# A nanobody against a strand edge and a leucine-rich loop

How does a binder cover a surface that mixes exposed leucines, backbone hydrogen-bonding groups and scattered charges? Nonpolar side chains favor burial, but any polar group buried beside them needs a partner to replace water. This site belongs to a U2A'/phosphoprotein 32 family A C-terminal domain-containing protein from Rhabditomorpha.

Target sequence, possibly one domain of the protein: MLCYVKEYDMVRLTVELIDNAPQFINTVRERELNLRGYKIPVIENMGVTRDQFDVIDLTDNDVKRLDNLPLLKRLHTLYLHNNRVQ

Starting nanobody: QVKLEESGGGSVQAGGSLRLSCAASGHTFDLYIMGWFRQVPGKEREGVARILSGDDSTWYADSVRDRFTISQDNAKNTVYLQMNSLKLEDTAIYYCTLVEIKDGSFSWRDAVWGQGTQVTVSS

Predicted structure:
């Protein structure tokens, strides 16, 4: 910890969160990453997925802006239900 | 049905600039993403830049960051791509896309695509 502004109560889309999130082949045979319900406020670190997912589910988070959401070759569907995107 | 009309492509020498435009017509959308993909024949298409209609949230591919700027005129449902400091590797067919955000989700499988406009950069 090198800085006071870094706090435990910040909800971040970290590399560790992505690596530990459920990953599965869904009912239409597409690879899906479940990031539901983590209270994530900012999309970041999506490069960690290495474009290995067709679908990412960010339902029930606190995302307001789509900054940092890349146009990946494989990723085609994003769920953002119950977020704050305007 | 929605149609996209692209313009502004052409030939330019390396280091030059071009400005692409894409106007959406037909249906009016509340919240949508417009953007640009490009494709070199024989290669997979890649995302270049995109912008959210609501708050102007943007993203740029690393290969174009700081050289290209995406902007929009929401009253006209039109997006622009200002391309500066063009390089030989920017030569491609550029496709405008639009996808509607419905009920908190979107899929690029449902995107509307333009016919494409050729950008050619020569030395």
């Amino acid at each position: 910890m090198l800085c006071y502004v870094k706090e435990y109560d910040m909800v971040r889309l970290t590399v560790e969160l992505i690596d530990n999130a459920p990953q599965f082949i869904n009912t239409v045979r597409e690879r899906e990453l479940n990031l539901r319900g983590y209270k994530i406020p900012v999309i970041e670190n999506m490069g960690v997925t290495r474009d290995q997912f067709d679908v990412i589910d960010l339902t029930d988070n606190d995302v307001k802006r789509l900054d940092n959401l890349p146009l990946l070759k494989r990723l085609h569907t994003l769920y953002l239900h119950n977020n704050r995107v305007q | 049905q929605v149609k996209l009309e692209e313009s502004g492509g052409g030939s330019v020498q390396a280091g030059g600039s071009l400005r692409l435009s894409c106007a959406a017509s037909g249906h009016t959308f509340d919240l949508y993403i417009m953007g640009w993909f490009r494709q070199v024949p024989g290669k997979e298409r890649e995302g270049v830049a995109r912008i959210l209609s609501g708050d102007d949230s943007t993203w740029y591919a690393d290969s174009v960051r700081d050289r290209f700027t995406i902007s929009q005129d929401n009253a006209k449902n039109t997006v622009y791509l200002q391309m500066n400091s063009l390089k030989l590797e920017d030569t491609a067919i550029y496709y405008c896309t639009l996808v509607e955000i419905k009920d908190g989700s979107f899929s690029w499988r449902d995107a509307v695509w333009g016919q494409g406009t050729q950008v050619t950069v020569s030395s």

Residues are numbered sequentially along each chain, without an antibody scheme. All structures and binding changes here come from a computational model, and none is measured.

The binder's CDR3 loop runs along the target strand around L78, while CDR2 covers the target loop from R65 to L71. Each mutant is built on, and compared with, the best design so far, called the template.

## CDR3 and the rim of the site

With S107->K + R109->M in CDR3, computed binding goes down sharply. In the template, S107 hydrogen-bonds to the target's T77 and H76 backbone, while R109 bonds to H76 and forms a salt bridge with target E30. Methionine cannot make that bridge, but the mutant has no reliable placement, and neither substitution can be blamed alone.

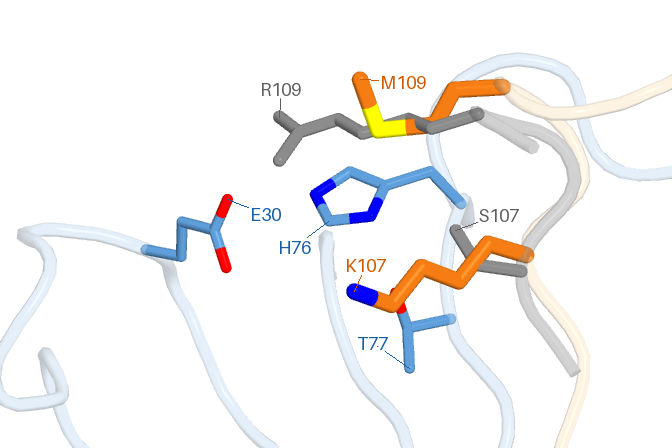
S107->K + R109->M near target E30, H76 and T77, with old side chains gray, new ones orange and target residues blue. Here and below, any dashes link polar atoms that lie close in one sampled model; some don't hold up in repeat predictions, and the text doesn't count them.

G104->N, also in CDR3, sends computed binding down. The glycine pairs its backbone with those of target L80 and H81. How asparagine would sit there is unknown, because the model cannot dock this mutant convincingly.

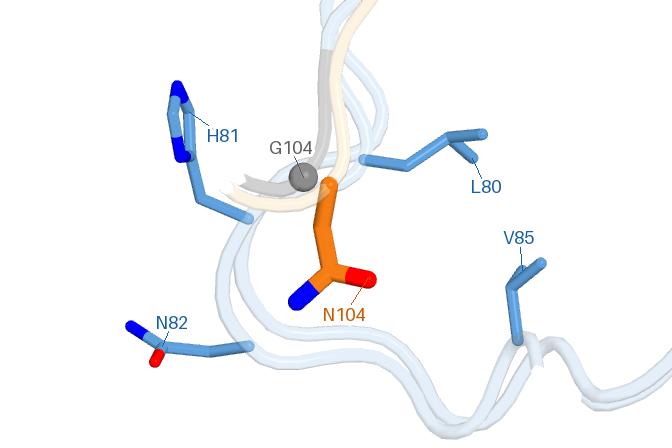
G104->N beside target L80, H81 and N82.

L31->S + R109->P changes CDR1 and CDR3, and computed binding goes down steeply. Binder L31 rests against target Q86. Serine offers less surface, while proline removes R109's charge and constrains the backbone. Either could matter, and the new pose is too uncertain to tell.

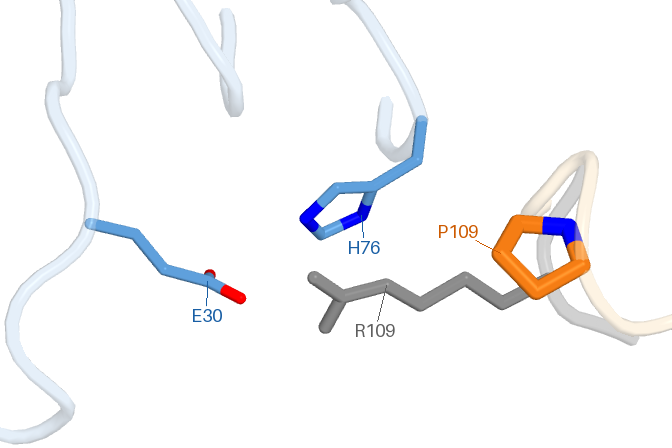
R109->P near target E30 and H76.

Computed binding goes down with G104->D. This puts a negative charge where CDR3 pairs with the backbone of target L80 and H81, but no trustworthy pose shows what becomes of that pairing.

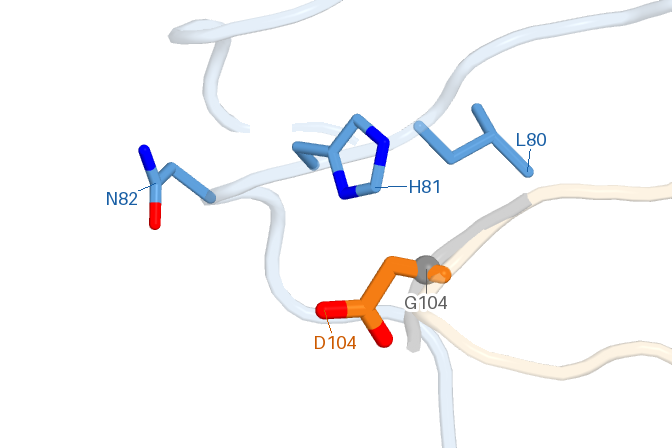
G104->D beside target L80, H81 and N82.

In CDR2, G54->Y makes computed binding go down. The glycine only grazes target Q86. A large ring may not fit here, although the unresolved placement leaves that a guess.

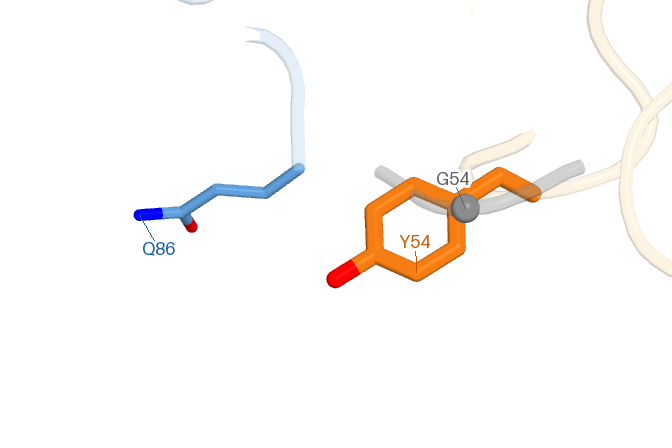
G54->Y near target Q86.

With G104->D + F106->L in CDR3, computed binding goes up, and this mutant becomes the template. D104 keeps the backbone bond to target L80 and now leans on H81 instead of bonding to it. L106 retains the phenylalanine's backbone bond and packing with target L78 but gives up L69, and binder S107 loses its bonds to H76 and T77.

Since G104->D alone is unfavorable, the leucine makes the difference in this background, perhaps by letting the loop settle differently. Whether it would help without the aspartate is untested.

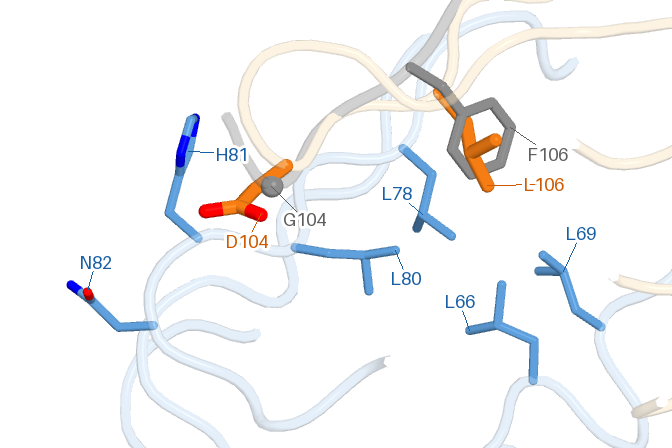
G104->D + F106->L with target L69, L78, L80 and H81.

## CDR1 and CDR2 over the target loop

On the new template, G54->Y makes computed binding go down a long way. Again the model finds no dependable pose with tyrosine replacing the glycine near target Q86. A residue with little contact can evidently still matter, possibly through the shape of CDR2.

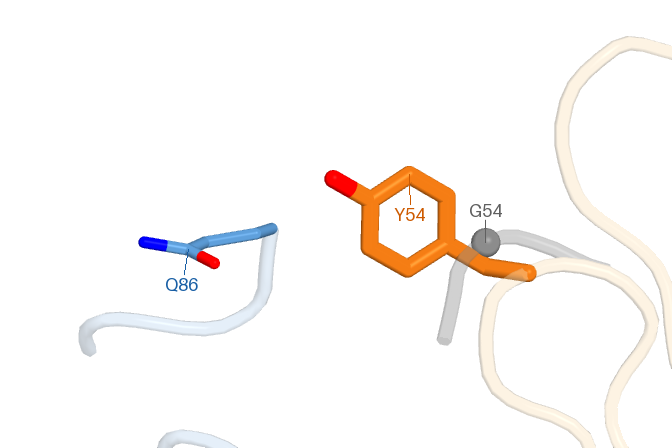
G54->Y beside target Q86.

For L31->V + W59->L, in CDR1 and CDR2, computed binding goes down heavily. L31 meets target Q86, and W59 spreads its broad ring across target N68, L69, P70 and L71. Smaller side chains would plausibly cover less, but the new contacts are uncertain and the two effects cannot be separated.

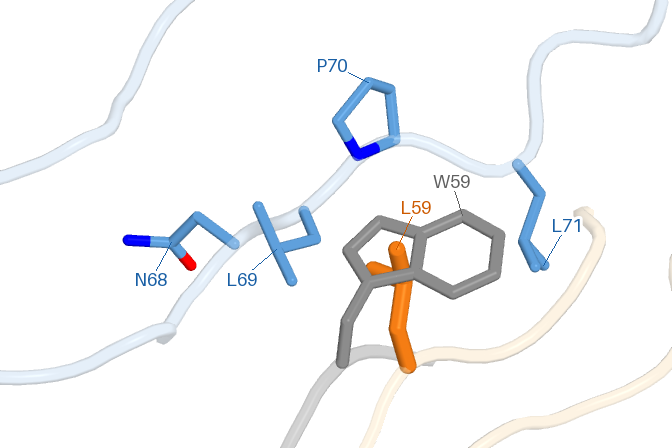
W59->L with target N68, L69, P70 and L71.

I33->G in CDR1 takes computed binding far down. The isoleucine only brushes target L66 and L69, so direct contact hardly explains the loss. It may support neighboring binder residues, though the mutant yields no credible pose to check.

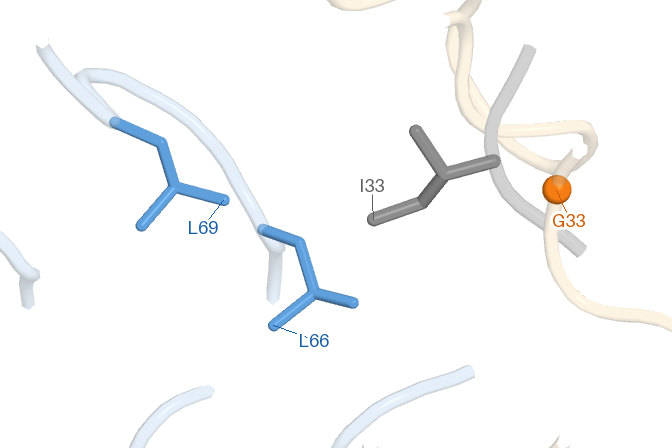
I33->G near target L66 and L69.

## Along the target strand

Computed binding goes down when CDR3 carries D104->Y. Tyrosine keeps the aspartate's backbone bond to target L80 and its contact with H81, so the ring finds no new partner. Farther off, binder D55 loses a backbone bond to target R65. These contacts give no clear explanation.

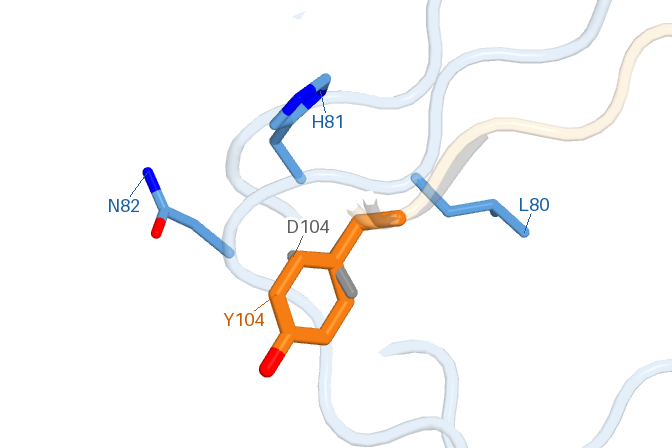
D104->Y beside target L80, H81 and N82.

R109->S sends computed binding down. The arginine's salt bridge to target E30 and hydrogen bond to H76 disappear, leaving serine only faintly in touch with H76. This single substitution suggests that length and positive charge matter here, consistent with the earlier methionine and proline mutants.

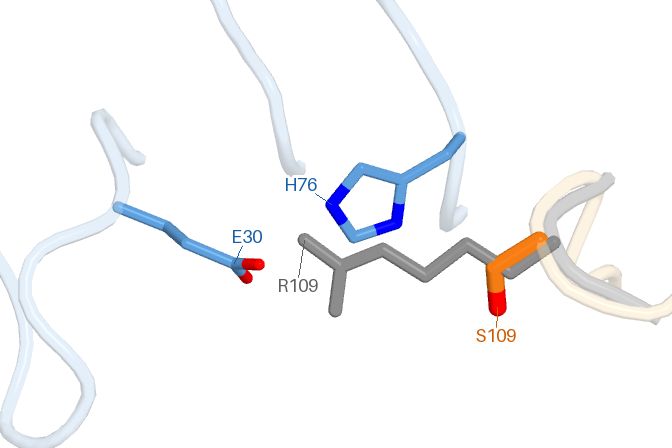
R109->S near target E30 and H76.

Under S57->D + D104->Q, in CDR2 and CDR3, computed binding goes down. D57 trades the serine's bond to the target L66 backbone for one to N68 and sits close to target D67, a like charge. Binder T58 also loses its bond to D67. Q104 keeps the L80 pairing and adds one with H81. Repulsion is a plausible cause, but neither substitution is isolated.

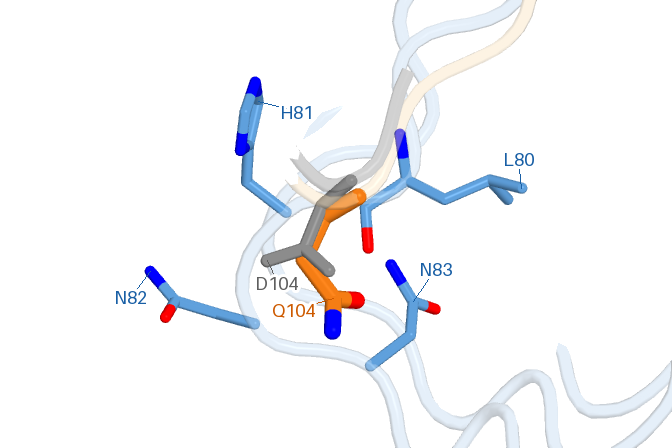
D104->Q beside target L80, H81, N82 and N83.

With W108->I in CDR3, computed binding goes down. Isoleucine preserves the backbone bond and packing with target H76 but lacks the tryptophan's contact with L71. Binder D104 and S107 gain hydrogen bonds, which apparently cannot make up for the smaller nonpolar surface.

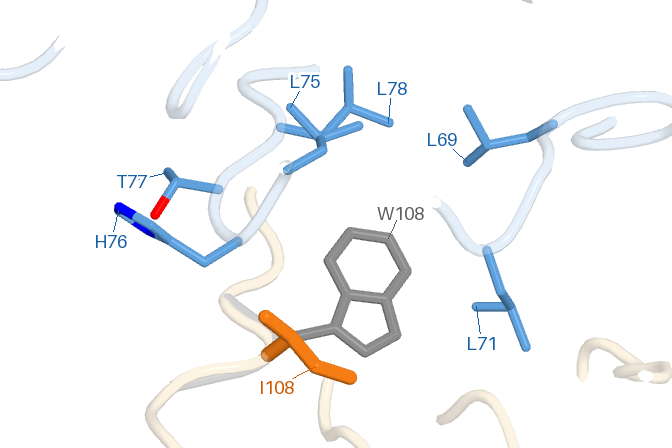
W108->I with target L71, H76 and L78.

## CDR2 and CDR3 on either side of the leucines

L52->F in CDR2 makes computed binding go up, and the template now includes it. Leucine contacts only target L66, whereas phenylalanine also reaches V85 and Q86, and binder I33 closes onto L66. The wider nonpolar coverage probably outweighs the loss of binder D55's backbone bond to R65.

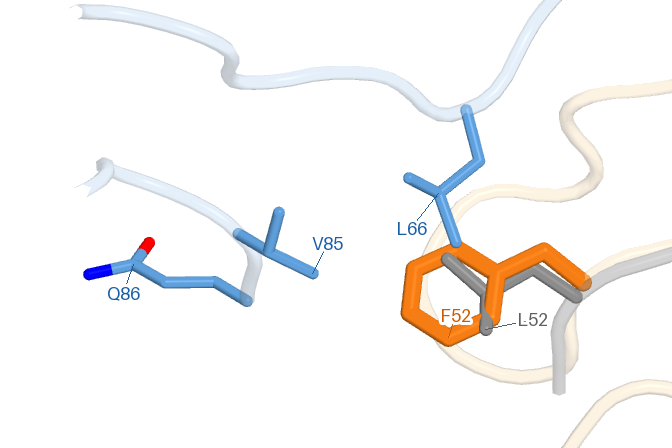
L52->F with target L66, V85 and Q86.

Computed binding goes down sharply with S57->L in CDR2. Leucine lies against target R65 and D67 but has no hydroxyl to bond to the L66 backbone. Binder T58 loses its backbone bonds to D67 and N68, and I33 leaves L66, suggesting that the bulkier residue unseats the loop.

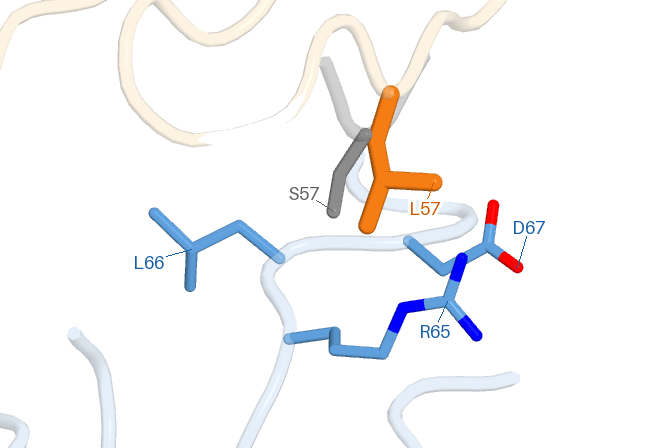
S57->L with target R65, L66 and D67.

For S107->Q in CDR3, computed binding goes up, so this substitution is carried forward. In the template, the serine scarcely reaches target H76 and T77. The longer glutamine lies against T77 and hydrogen-bonds to it, while binder W108 exchanges target L71 for L75 and L78. Both the restored bond and the repacking may contribute.

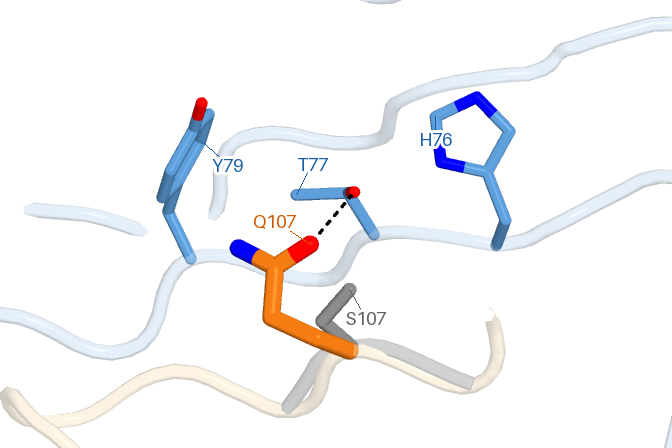
S107->Q with target H76, T77 and Y79.

D55->E lengthens a CDR2 side chain, and computed binding goes down. The salt bridge to target R65 survives. However, binder S57 switches its bond from the L66 backbone to D67, and T58 loses its bonds to D67 and N68. The extra methylene seems to preserve the charge pair at its neighbors' expense.

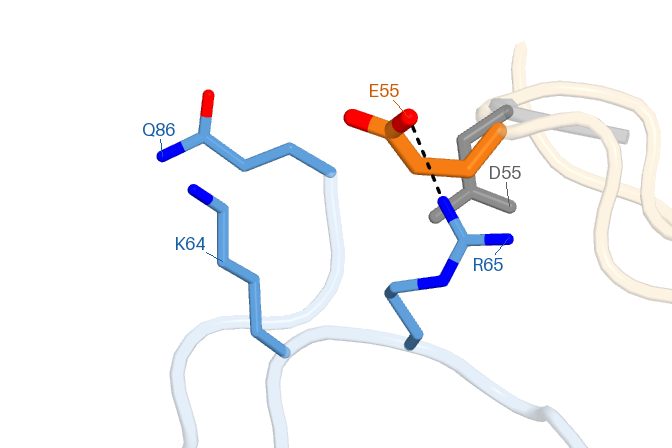
D55->E with target K64 and R65.

S57->V drives computed binding far down. Like leucine, valine touches target R65 and D67 while the bond to L66 and binder T58's backbone bonds vanish. Even a modest nonpolar side chain appears unable to replace this serine.

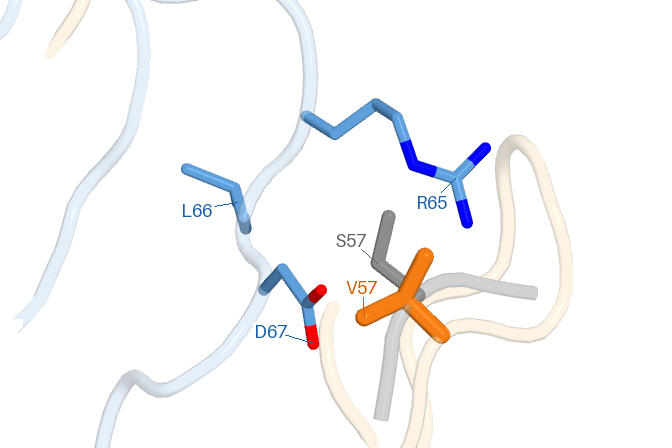
S57->V with target R65, L66 and D67.

With D103->V in CDR3, computed binding goes down steeply. Valine keeps the aspartate's backbone bond to target H81 and adds packing there, and binder D104 gains a bond to H81, while W108 loses L75. The contacts do not account for so large a drop.

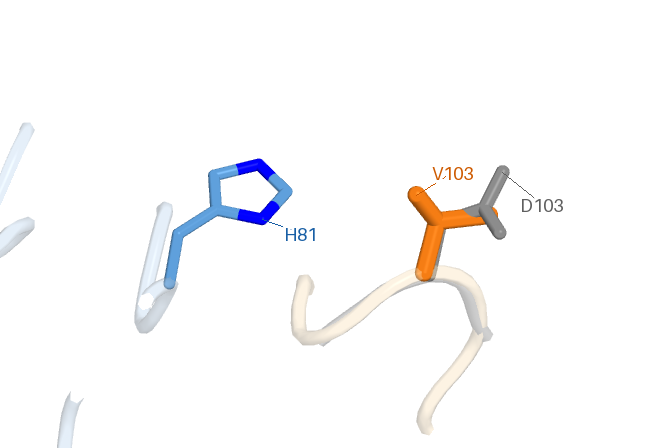
D103->V beside target H81.

## What the target asks of a binder

The best design carries L52->F + G104->D + F106->L + S107->Q. Its computed binding is far above that of the starting nanobody, although its interface is predicted with only moderate confidence.

Final sequence: QVKLEESGGGSVQAGGSLRLSCAASGHTFDLYIMGWFRQVPGKEREGVARIFSGDDSTWYADSVRDRFTISQDNAKNTVYLQMNSLKLEDTAIYYCTLVEIKDDSLQWRDAVWGQGTQVTVSS

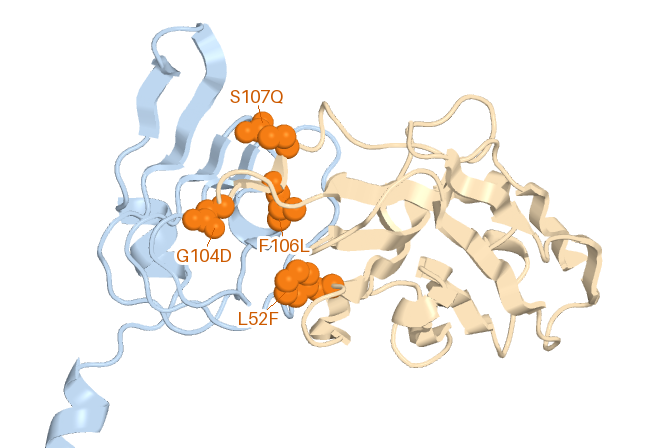
The whole final complex, with the target pale blue, the binder pale orange and side chains that differ from the start as orange spheres.

Along the target strand, the predictions favor a CDR3 that pairs its backbone with H76, L78 and L80. They favor binder L106 together with D104, the long polar Q107 reaching target T77, the broad W108 against the leucines, and the positive R109 facing target E30.

Over the target loop, they favor an aromatic residue at binder position 52 to span L66, V85 and Q86, the short acidic D55 opposite R65, and the small hydroxyl of S57 against the L66 backbone. Binder R50 bonds to the backbone of L66 and L69, and W59 covers N68 through L71, though neither is tested alone.

The predictions argue against nonpolar residues at binder position 57, and more tentatively an acid there, as well as a longer acid at 55 or smaller residues at 108 and 109. They also disfavor tyrosine at 54 or 104, glycine at 33 and valine at 103, positions where direct contacts are a poor guide to the outcome.